# A nanobody against a BrnT family toxin

## The starting interface

The starting design is a 125-residue nanobody (VHH) that sits against a largely helical, glutamate-rich face of a BrnT family toxin from unclassified Candidatus Omnitrophota. However plausible they look, the structures and binding effects described here are computed, not measured.

Target sequence: MNIHAFDWDEKNENHIAEHGVAIFEVEEAILFSRPFYERSREGRYVAYCVTEEGRYLFIVFVIKGSGRIRVISARDMTEKEKHYYKKRKGMK

Starting nanobody: QVQLVESGGGLVQAGGSLRLSCAASGFTDSIKLMAWFRRAPGKEREFVAAITWRFGLTYYADSVKGRFTISRDHAKNTVSLQMNSLRPEDTAVYYCAAIVERYGLYRTPSSYDYWGQGTRVTVSA

Backbone model:
Amino acid sequence: MNIHAFDWDEKNENHIAEHGVAIFEVEEAILFSRPFYERSREGRYVAYCVTEEGRYLFIVFVIKGSGRIRVISARDMTEKEKHYYKKRKGMK
Amino acid sequence: QVQLVESGGGLVQAGGSLRLSCAASGFTDSIKLMAWFRRAPGKEREFVAAITWRFGLTYYADSVKGRFTISRDHAKNTVSLQMNSLRPEDTAVYYCAAIVERYGLYRTPSSYDYWGQGTRVTVSA
């Protein structure tokens, strides 16, 4: 998956802000942290990302075409999700 | 504690260029994002541009896109704003700001932990 563009408006920016997540954290995590992706329900996708500062993010998005996505939600991973992520990345 | 000091303001004719600089000092290792805001007389501060410190992602207000360029220099702990094709409506006091704590809207002044004193830019017709 080759993501390079993001559709933001006040609605989705404010929605992720309710979880204490900033736009730039999402963009940097997706662009530079080498996330892994899974397909989800209703044409949605999940990205499992870790920011450079060590924050584990769970990001739900839809594809808008040509490497463009719209973020639906972004939050910290649960402990179960962190464990899954570390296993998939071959980490201790 | 982070201290921010702006420089490079002045008087310039419409169509001209200026380069603003902001030097950061103190506990700069925790800076996440730096930005420029401006305040015209009788108006509130408005967002101009921002750059993420580590990876250099940039964000611009629509009114300056294509004319202004924000950049950073890790070695000097500075952020710069190259302002080209200046217009009289760009006249304002320009402020440097930094997010250290985190997790606000980068366009919103209340999201920023530290502010400079400002540098005045005047663009004559």
């Amino acid at each position: 998956m080759n993501i390079h563009a993001f559709d933001w408006d006040e609605k989705n920016e404010n929605h992720i802000a309710e979880h204490g997540v900033a736009i730039f954290e999402v963009e940097e995590a997706i662009l530079f942290s080498r996330p892994f992706y899974e397909r989800s329900r209703e044409g949605r996708y999940v990205a499992y990302c870790v920011t450079e500062e060590g924050r584990y993010l769970f990001i739900v998005f839809v594809i808008k075409g040509s490497g463009r996505i719209r973020v639906i939600s972004a939050r910290d991973m649960t402990e179960k999700e962190k464990h899954y992520y570390k296993k998939r990345k071959g980490m201790k | 504690q982070v201290q921010l000091v702006e420089s490079g303001g002045g008087l310039v004719q419409a169509g001209g260029s200026l380069r603003l600089s902001c030097a950061a000092s103190g506990f700069t290792d925790s800076i996440k994002l730096m930005a420029w805001f401006r305040r015209a007389p009788g108006k509130e501060r408005e967002f101009v541009a921002a750059i993420t410190w580590r990876f250099g992602l940039t964000y611009y207000a629509d009114s300056v896109k294509g004319r202004f360029t924000i950049s950073r220099d890790h070695a000097k702990n500075t952020v710069s704003l190259q302002m080209n094709s200046l217009r009289p409506e760009d006249t304002a006091v320009y402020y440097c700001a930094a997010i250290v704590e985190r997790y606000g809207l980068y366009r919103t002044p209340s999201s920023y932990d530290y502010w400079g004193q400002g540098t005045r830019v005047t663009v004559s017709a």

Numbering runs sequentially along each chain and follows no antibody scheme. In CDR1, Lys32 and Leu33 rest on target Phe24, and Lys32 forms a salt bridge with target Glu53. In CDR2, Thr52, Phe55, Leu57 and Tyr59 cover the target's helical stretch from Phe24 to Phe32, while Arg54 meets target Glu52. In CDR3, Arg102 and Tyr103 lie by target Arg55, Tyr106 touches target Ile23, and Leu105 and Arg107 reach target Glu13.

Each mutant is made from, and compared with, the parent sequence, meaning the best design up to that point.

## The three loops on the helical face

With Leu33→Tyr in CDR1, the modelled complex seems more loosely bound. Leucine lies against target Phe24, whereas the tyrosine mutant cannot be placed reliably on the target. A larger, more polar side chain may fit poorly beside that ring, and Leu33 stays.

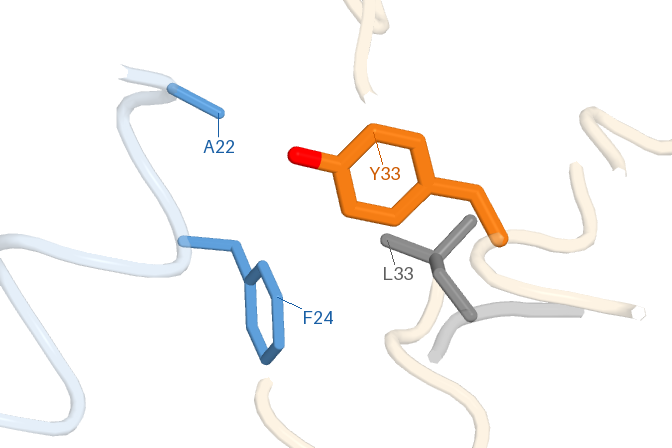
Leu33→Tyr beside target Ala22 and Phe24, with the old side chain gray, the new one orange and target residues blue. The close-ups each come from a single predicted structure, whose polar contacts are dashed; a bond that most other predictions lack is treated as absent in the text.

Once Trp53→Arg is made in CDR2, the binder is predicted to grip the target about as tightly as the parent sequence does. Neither side chain makes a lasting contact, which suggests that positive charge adds little without a partner, even near an acidic surface. The mutation is not kept.

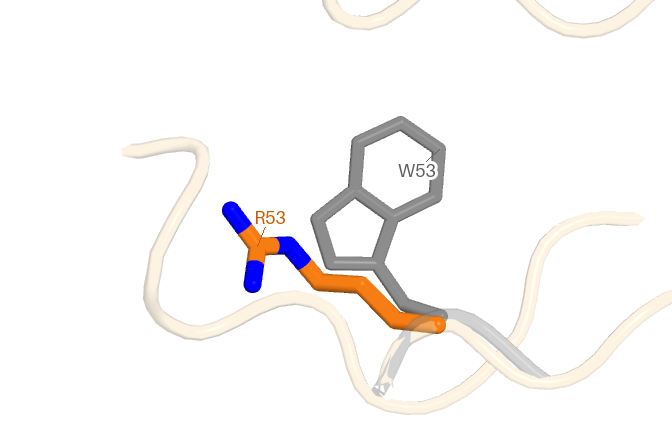
Trp53→Arg, with no target residue near enough to draw.

The Tyr103→Gly mutant, in CDR3, is predicted to bind better. Tyrosine leans on target Gly20 and Arg55 and hydrogen-bonds to the latter, while glycine only grazes target Gly20, Ala22 and Glu25. Losing contacts does not explain a gain, but the ring may crowd the loop, or glycine may permit a more suitable backbone shape. This mutant becomes the parent sequence.

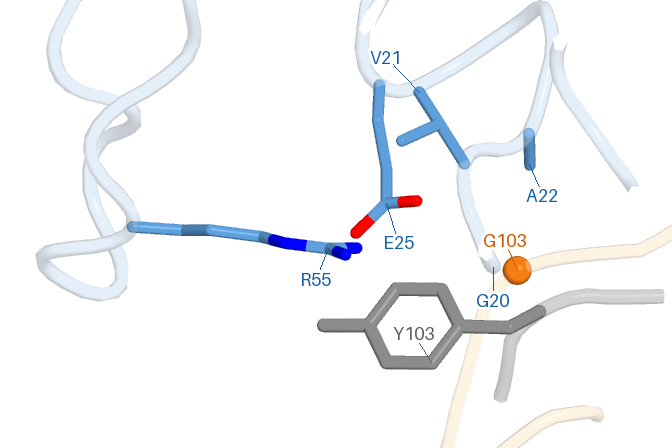
Tyr103→Gly among target Gly20, Val21, Ala22, Glu25 and Arg55.

With Leu57→Asp in CDR2, the computed complex seems far more loosely bound. Leucine nestles among target Glu27, Glu28, Leu31 and Phe32, and the mutant has no dependable binding position. Aspartate probably both uncovers a hydrophobic patch and repels the neighbouring glutamates, so Leu57 stays.

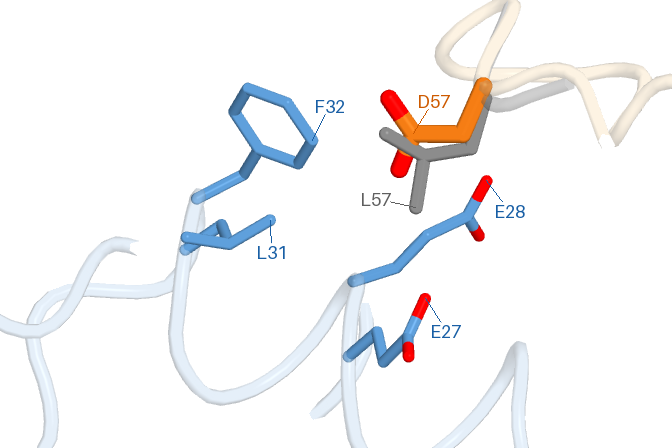
Leu57→Asp laid onto the parent sequence's pose, with target Glu27, Glu28, Leu31 and Phe32.

Once Thr52→Val and Gly56→Leu are made in CDR2, the predicted grip is far looser, and both are dropped. Binder Thr52 touches target Phe24 and hydrogen-bonds to target Glu28, while Gly56 has no regular partner. The mutant's placement is uncertain. Valine lacks the hydroxyl and leucine could strain the turn, but their effects cannot be separated.

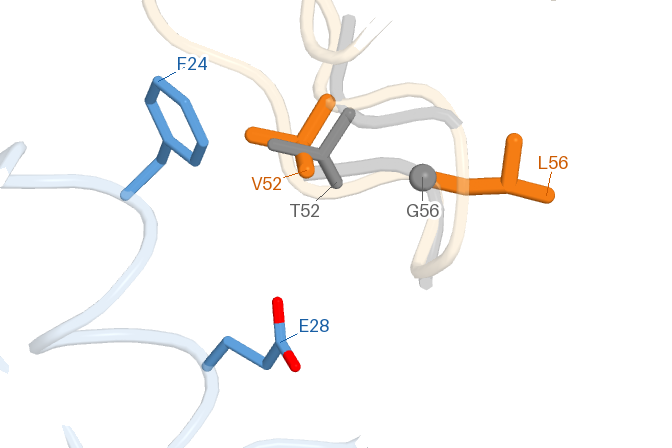
Thr52→Val and Gly56→Leu near target Phe24 and Glu28.

## CDR1 and the base of CDR3

The mutant combining Lys32→Arg in CDR1 with Ile99→Leu in CDR3 is predicted to bind better. In the current parent sequence, Lys32 simply rests on target Phe24. Arginine keeps that contact and adds a salt bridge to target Glu25. Leu99 gives up isoleucine's faint touch on target Phe24, and binder Tyr59 picks up target Ile23. The salt bridge is a plausible cause, though neither mutation is tested alone. Both are carried forward.

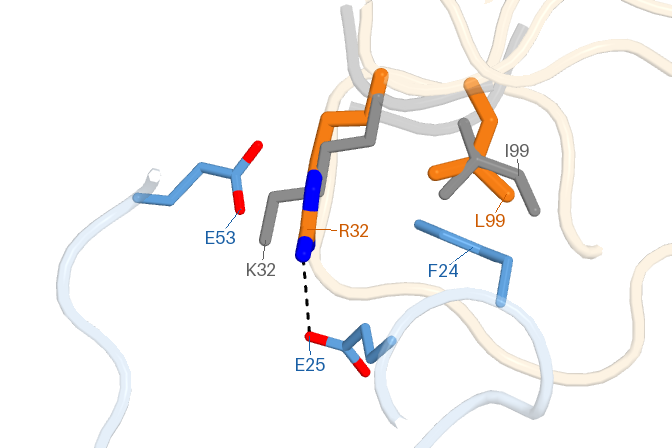
Lys32→Arg and Ile99→Leu with target Phe24, Glu25 and Glu53.

With Asp113→Ser near the end of CDR3, the modelled complex seems more tightly bound. Neither residue holds a contact with the target. Elsewhere, the backbone of binder Gly103 gains a hydrogen bond to target Glu25, and binder Leu105 leaves target Glu13. The benefit is presumably indirect, through a shifted loop or less negative charge facing an acidic surface. Ser113 joins the parent sequence.

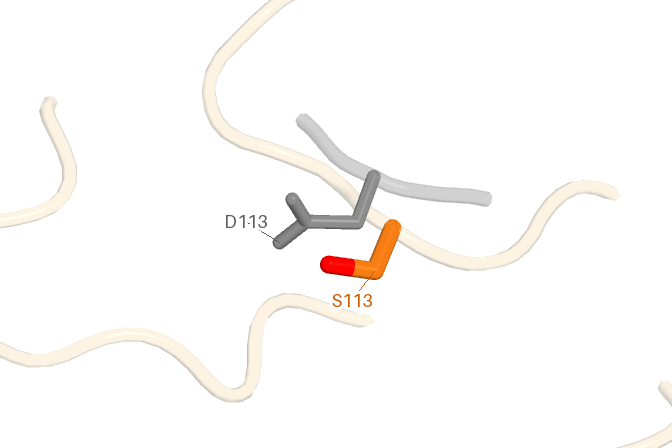
Asp113→Ser, with no target residue within drawing range.

## CDR2 along the helix and CDR3 by target Glu25

Once Thr52→Gly is made, the binder is expected to hold on about as tightly as the parent sequence. Threonine's contact with target Phe24 and its hydrogen bond to target Glu28 disappear, leaving glycine just brushing Glu28. Those interactions appear dispensable, perhaps because the bond barely repays the cost of displacing water. The parent sequence keeps Thr52.

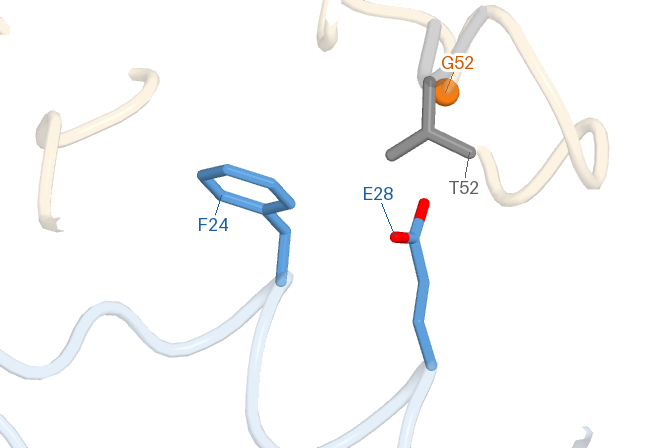
Thr52→Gly beside target Phe24 and Glu28.

For the Phe55→Leu mutant in CDR2, predicted binding is worse. Leucine still meets target Glu28 and Phe32, and also reaches target Glu52. Binder Leu105 regains target Glu13, but binder Arg32 loses target Glu53 and the Gly103 backbone loses its bond to target Glu25. An aromatic ring may pair better with target Phe32 and so seat the other loops. Phe55 stays.

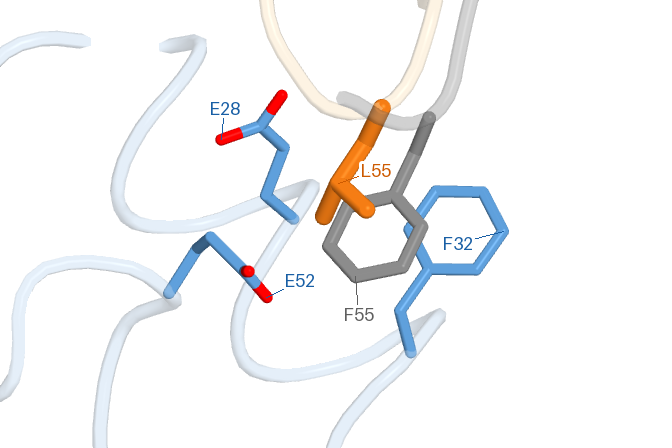
Phe55→Leu with target Glu28, Phe32 and Glu52.

With Leu57→Ile and Gly103→Ser, the modelled complex seems far more loosely bound, and neither is kept. Isoleucine loses target Leu31 while retaining leucine's other neighbours. Serine hydrogen-bonds to target Glu25 and to the backbone of target Gly20 and Ala22. These added bonds do not rescue the pair. Poorer packing by the β-branched isoleucine, a less accommodating CDR3 backbone, or both could be responsible.

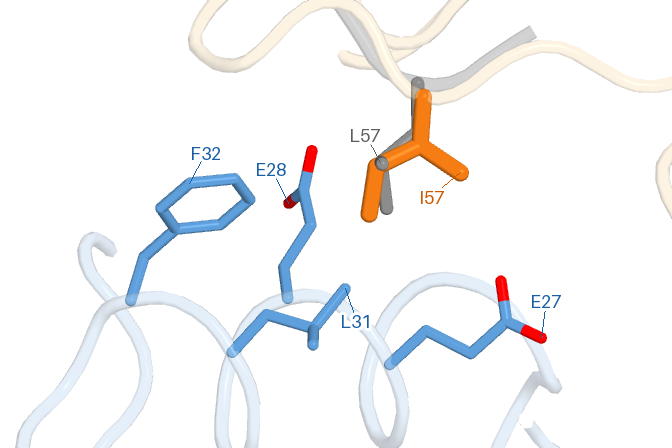
Leu57→Ile among target Glu27, Glu28, Leu31 and Phe32.

Once Arg102→Glu and Gly103→Leu are made in CDR3, the computed grip is far looser. Binder Arg102 lies against target Arg55, so reversing its charge might look attractive, yet the mutant finds no convincing position. Glutamate could be repelled by nearby acidic residues, and leucine could disturb the Gly103 backbone bond to target Glu25. Both are discarded.

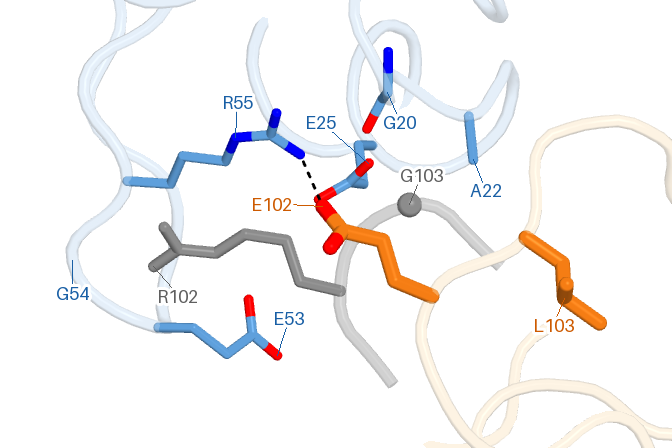
Arg102→Glu and Gly103→Leu near target Gly20, Glu25, Glu53 and Arg55.

The Gly103→Tyr mutant, which restores the starting residue, is predicted to bind far worse. The ring settles on target Gly20 and Val21, and the backbone hydrogen bond to target Glu25 is lost. This agrees with the earlier swap in the opposite direction and suggests that close backbone approach matters more here than side-chain packing. Gly103 stays.

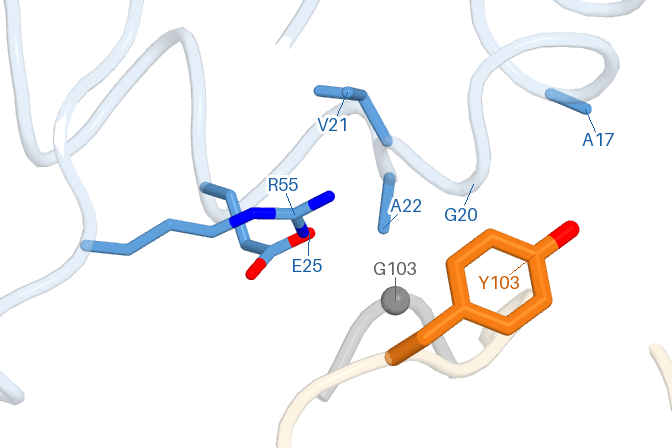
Gly103→Tyr with target Gly20, Val21, Glu25 and Arg55.

With Leu57→Val and Arg102→Tyr, the predicted complex seems far more loosely bound, and the pair is dropped. The mutant's orientation is too uncertain to assign contacts. Valine may be too short to cover target Leu31 and Phe32 as leucine does, while tyrosine replaces a flexible, charged side chain beside target Arg55 with a rigid ring. Either could account for the loss.

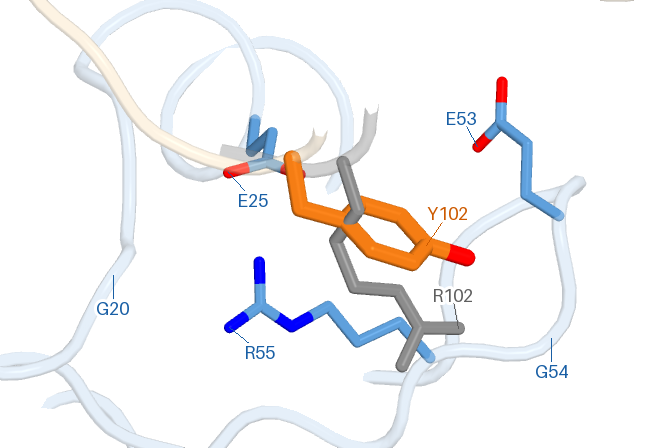
Arg102→Tyr near target Gly20, Glu25, Glu53 and Arg55.

Once Arg102→Gly is made on its own, the binder is expected to grip far more loosely. Contact with target Arg55 disappears, and glycine only skims target Gly20 and Glu25. Relieving the like-charge pairing evidently does not make up for removing the side chain. Arginine may contribute through packing and through attraction to the surrounding glutamates, and it is retained.

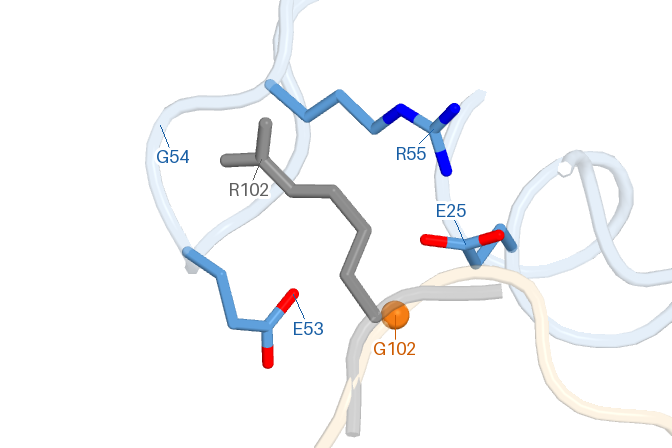
Arg102→Gly with target Glu25, Glu53, Gly54 and Arg55.

## Polar contacts and the surroundings of target Phe24

The CDR2 mutant carrying Thr52→Val and Phe55→Tyr has far worse predicted binding and is set aside. Valine keeps target Phe24 but loses target Glu28, as does binder Leu57. Tyrosine preserves phenylalanine's contacts and adds a hydrogen bond to target Glu52, while binder Arg32 gains packing against target Glu25. Since glycine is tolerated at binder position 52, the missing threonine bond is an unlikely sole cause. Valine's nonpolar bulk near a carboxylate, or the added tyrosine hydroxyl, may disturb the fit.

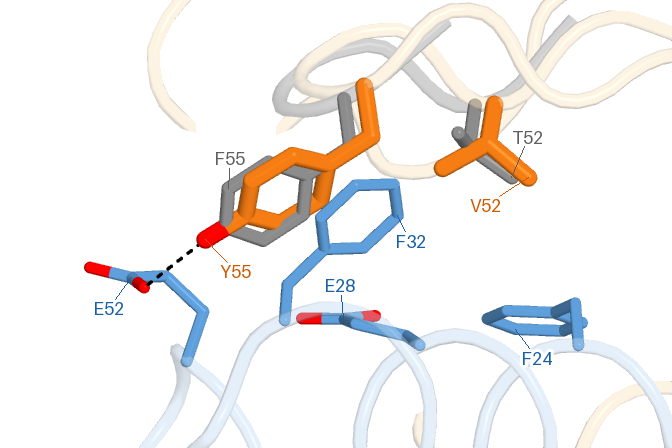
Phe55→Tyr and Thr52→Val with target Phe24, Glu28, Phe32 and Glu52.

With Arg54→Lys in CDR2 and Gly103→Asp in CDR3, the modelled complex seems far more loosely bound. Lysine maintains the salt bridge to target Glu52. Aspartate touches target Gly20 but forfeits the backbone bond to target Glu25, and binder Arg32 slips off target Glu53. An acid placed near Glu25 is the likelier problem, although the pair does not prove it. Neither mutation is kept.

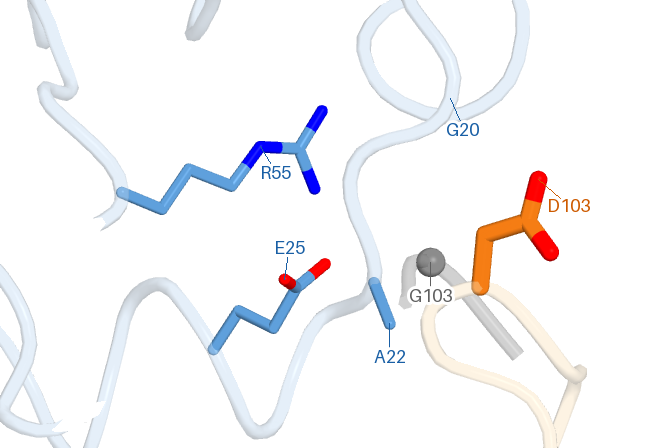
Gly103→Asp among target Gly20, Ala22, Glu25 and Arg55.

Once Arg32→Tyr in CDR1 and Tyr59→Phe in CDR2 are made, the predicted hold is far weaker, and both are rejected. No trustworthy arrangement emerges for the mutant. Tyrosine cannot reproduce arginine's salt bridge to target Glu25, and phenylalanine lacks the hydroxyl for bonding to target Glu27. Losing these polar anchors around target Phe24 is a reasonable explanation, with each one's share unknown.

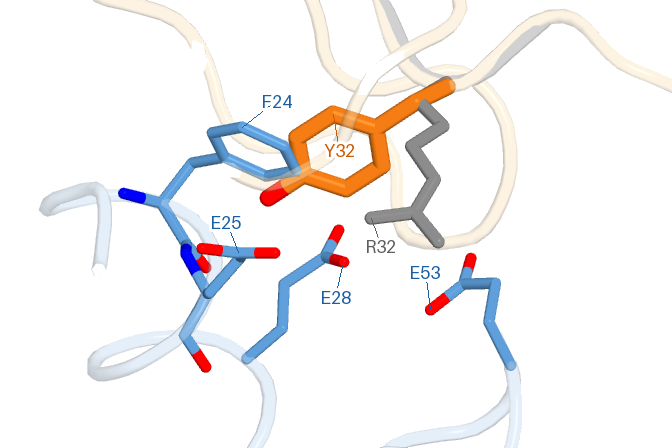
Arg32→Tyr laid onto the parent sequence's pose, with target Phe24, Glu25, Glu28 and Glu53.

For the Gly104→Ser mutant in CDR3, computed binding is far worse. Glycine lightly touches target Ala22 and Phe24, and serine keeps only the touch on Ala22. So small a contact change does not explain the result. The loop may need a backbone conformation that favors glycine, and Gly104 stays.

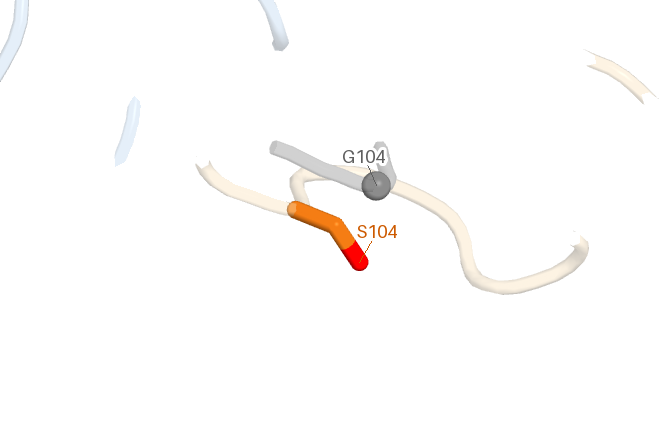
Gly104→Ser, with no target residue close enough to be shown.

With Tyr59→Glu in CDR2, the modelled complex seems far more loosely bound. Tyrosine lies against target Phe24 and Glu27 and hydrogen-bonds to the latter, whereas the mutant cannot be positioned with any assurance. Glutamate removes the ring and probably sets one carboxylate against another. Tyr59 is retained.

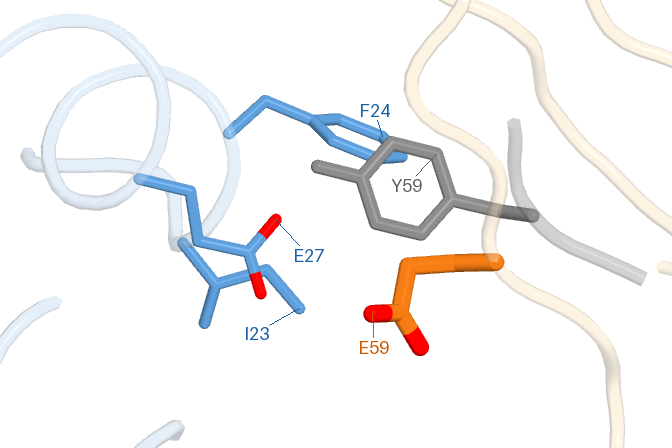
Tyr59→Glu beside target Ile23, Phe24 and Glu27.

## The whole interface

The best design carries Lys32→Arg, Ile99→Leu, Tyr103→Gly and Asp113→Ser. It is predicted to bind far better than the starting design, with moderate confidence in the modelled interface.

Final nanobody: QVQLVESGGGLVQAGGSLRLSCAASGFTDSIRLMAWFRRAPGKEREFVAAITWRFGLTYYADSVKGRFTISRDHAKNTVSLQMNSLRPEDTAVYYCAALVERGGLYRTPSSYSYWGQGTRVTVSA

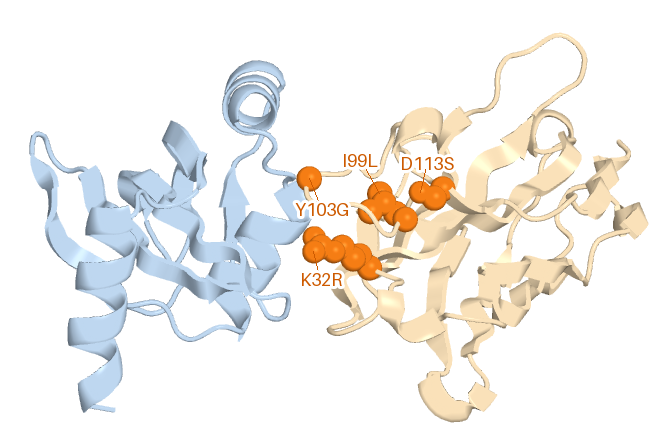
The final complex, with the target pale blue, the binder pale orange and side chains that differ from the start as orange spheres.

The predictions favor a binder that covers the target's hydrophobic helical surface and offers positive charges or hydrogen-bond donors to the glutamates around it. For the cover, they favor binder Leu33 and Tyr59 on target Phe24, an aromatic Phe55 on target Phe32, and Leu57 spanning target Leu31 and Phe32. Tyr59 also supplies a hydroxyl for target Glu27.

Around that core, the favored design pairs binder Arg32, Arg54 and Arg107 with target Glu25, Glu52 and Glu13 respectively, although no mutant isolates these salt bridges. In CDR3, the predictions favor Arg102 despite its like-charged neighbour, glycine at 103 and 104 where the backbone approaches the target, and serine over aspartate at 113. Glycine at binder position 52 and arginine at 53 are tolerated without benefit.

The predictions argue against acidic residues at binder positions 57 and 59, tyrosine at 33 or 103, leucine at 55, serine at 104 and removal of the Arg102 side chain. Valine at 52, β-branched residues at 57 and the other side chains tried at 103 are also suspect, but appear only in double mutants. An added contact or hydrogen bond does not by itself signal stronger predicted binding.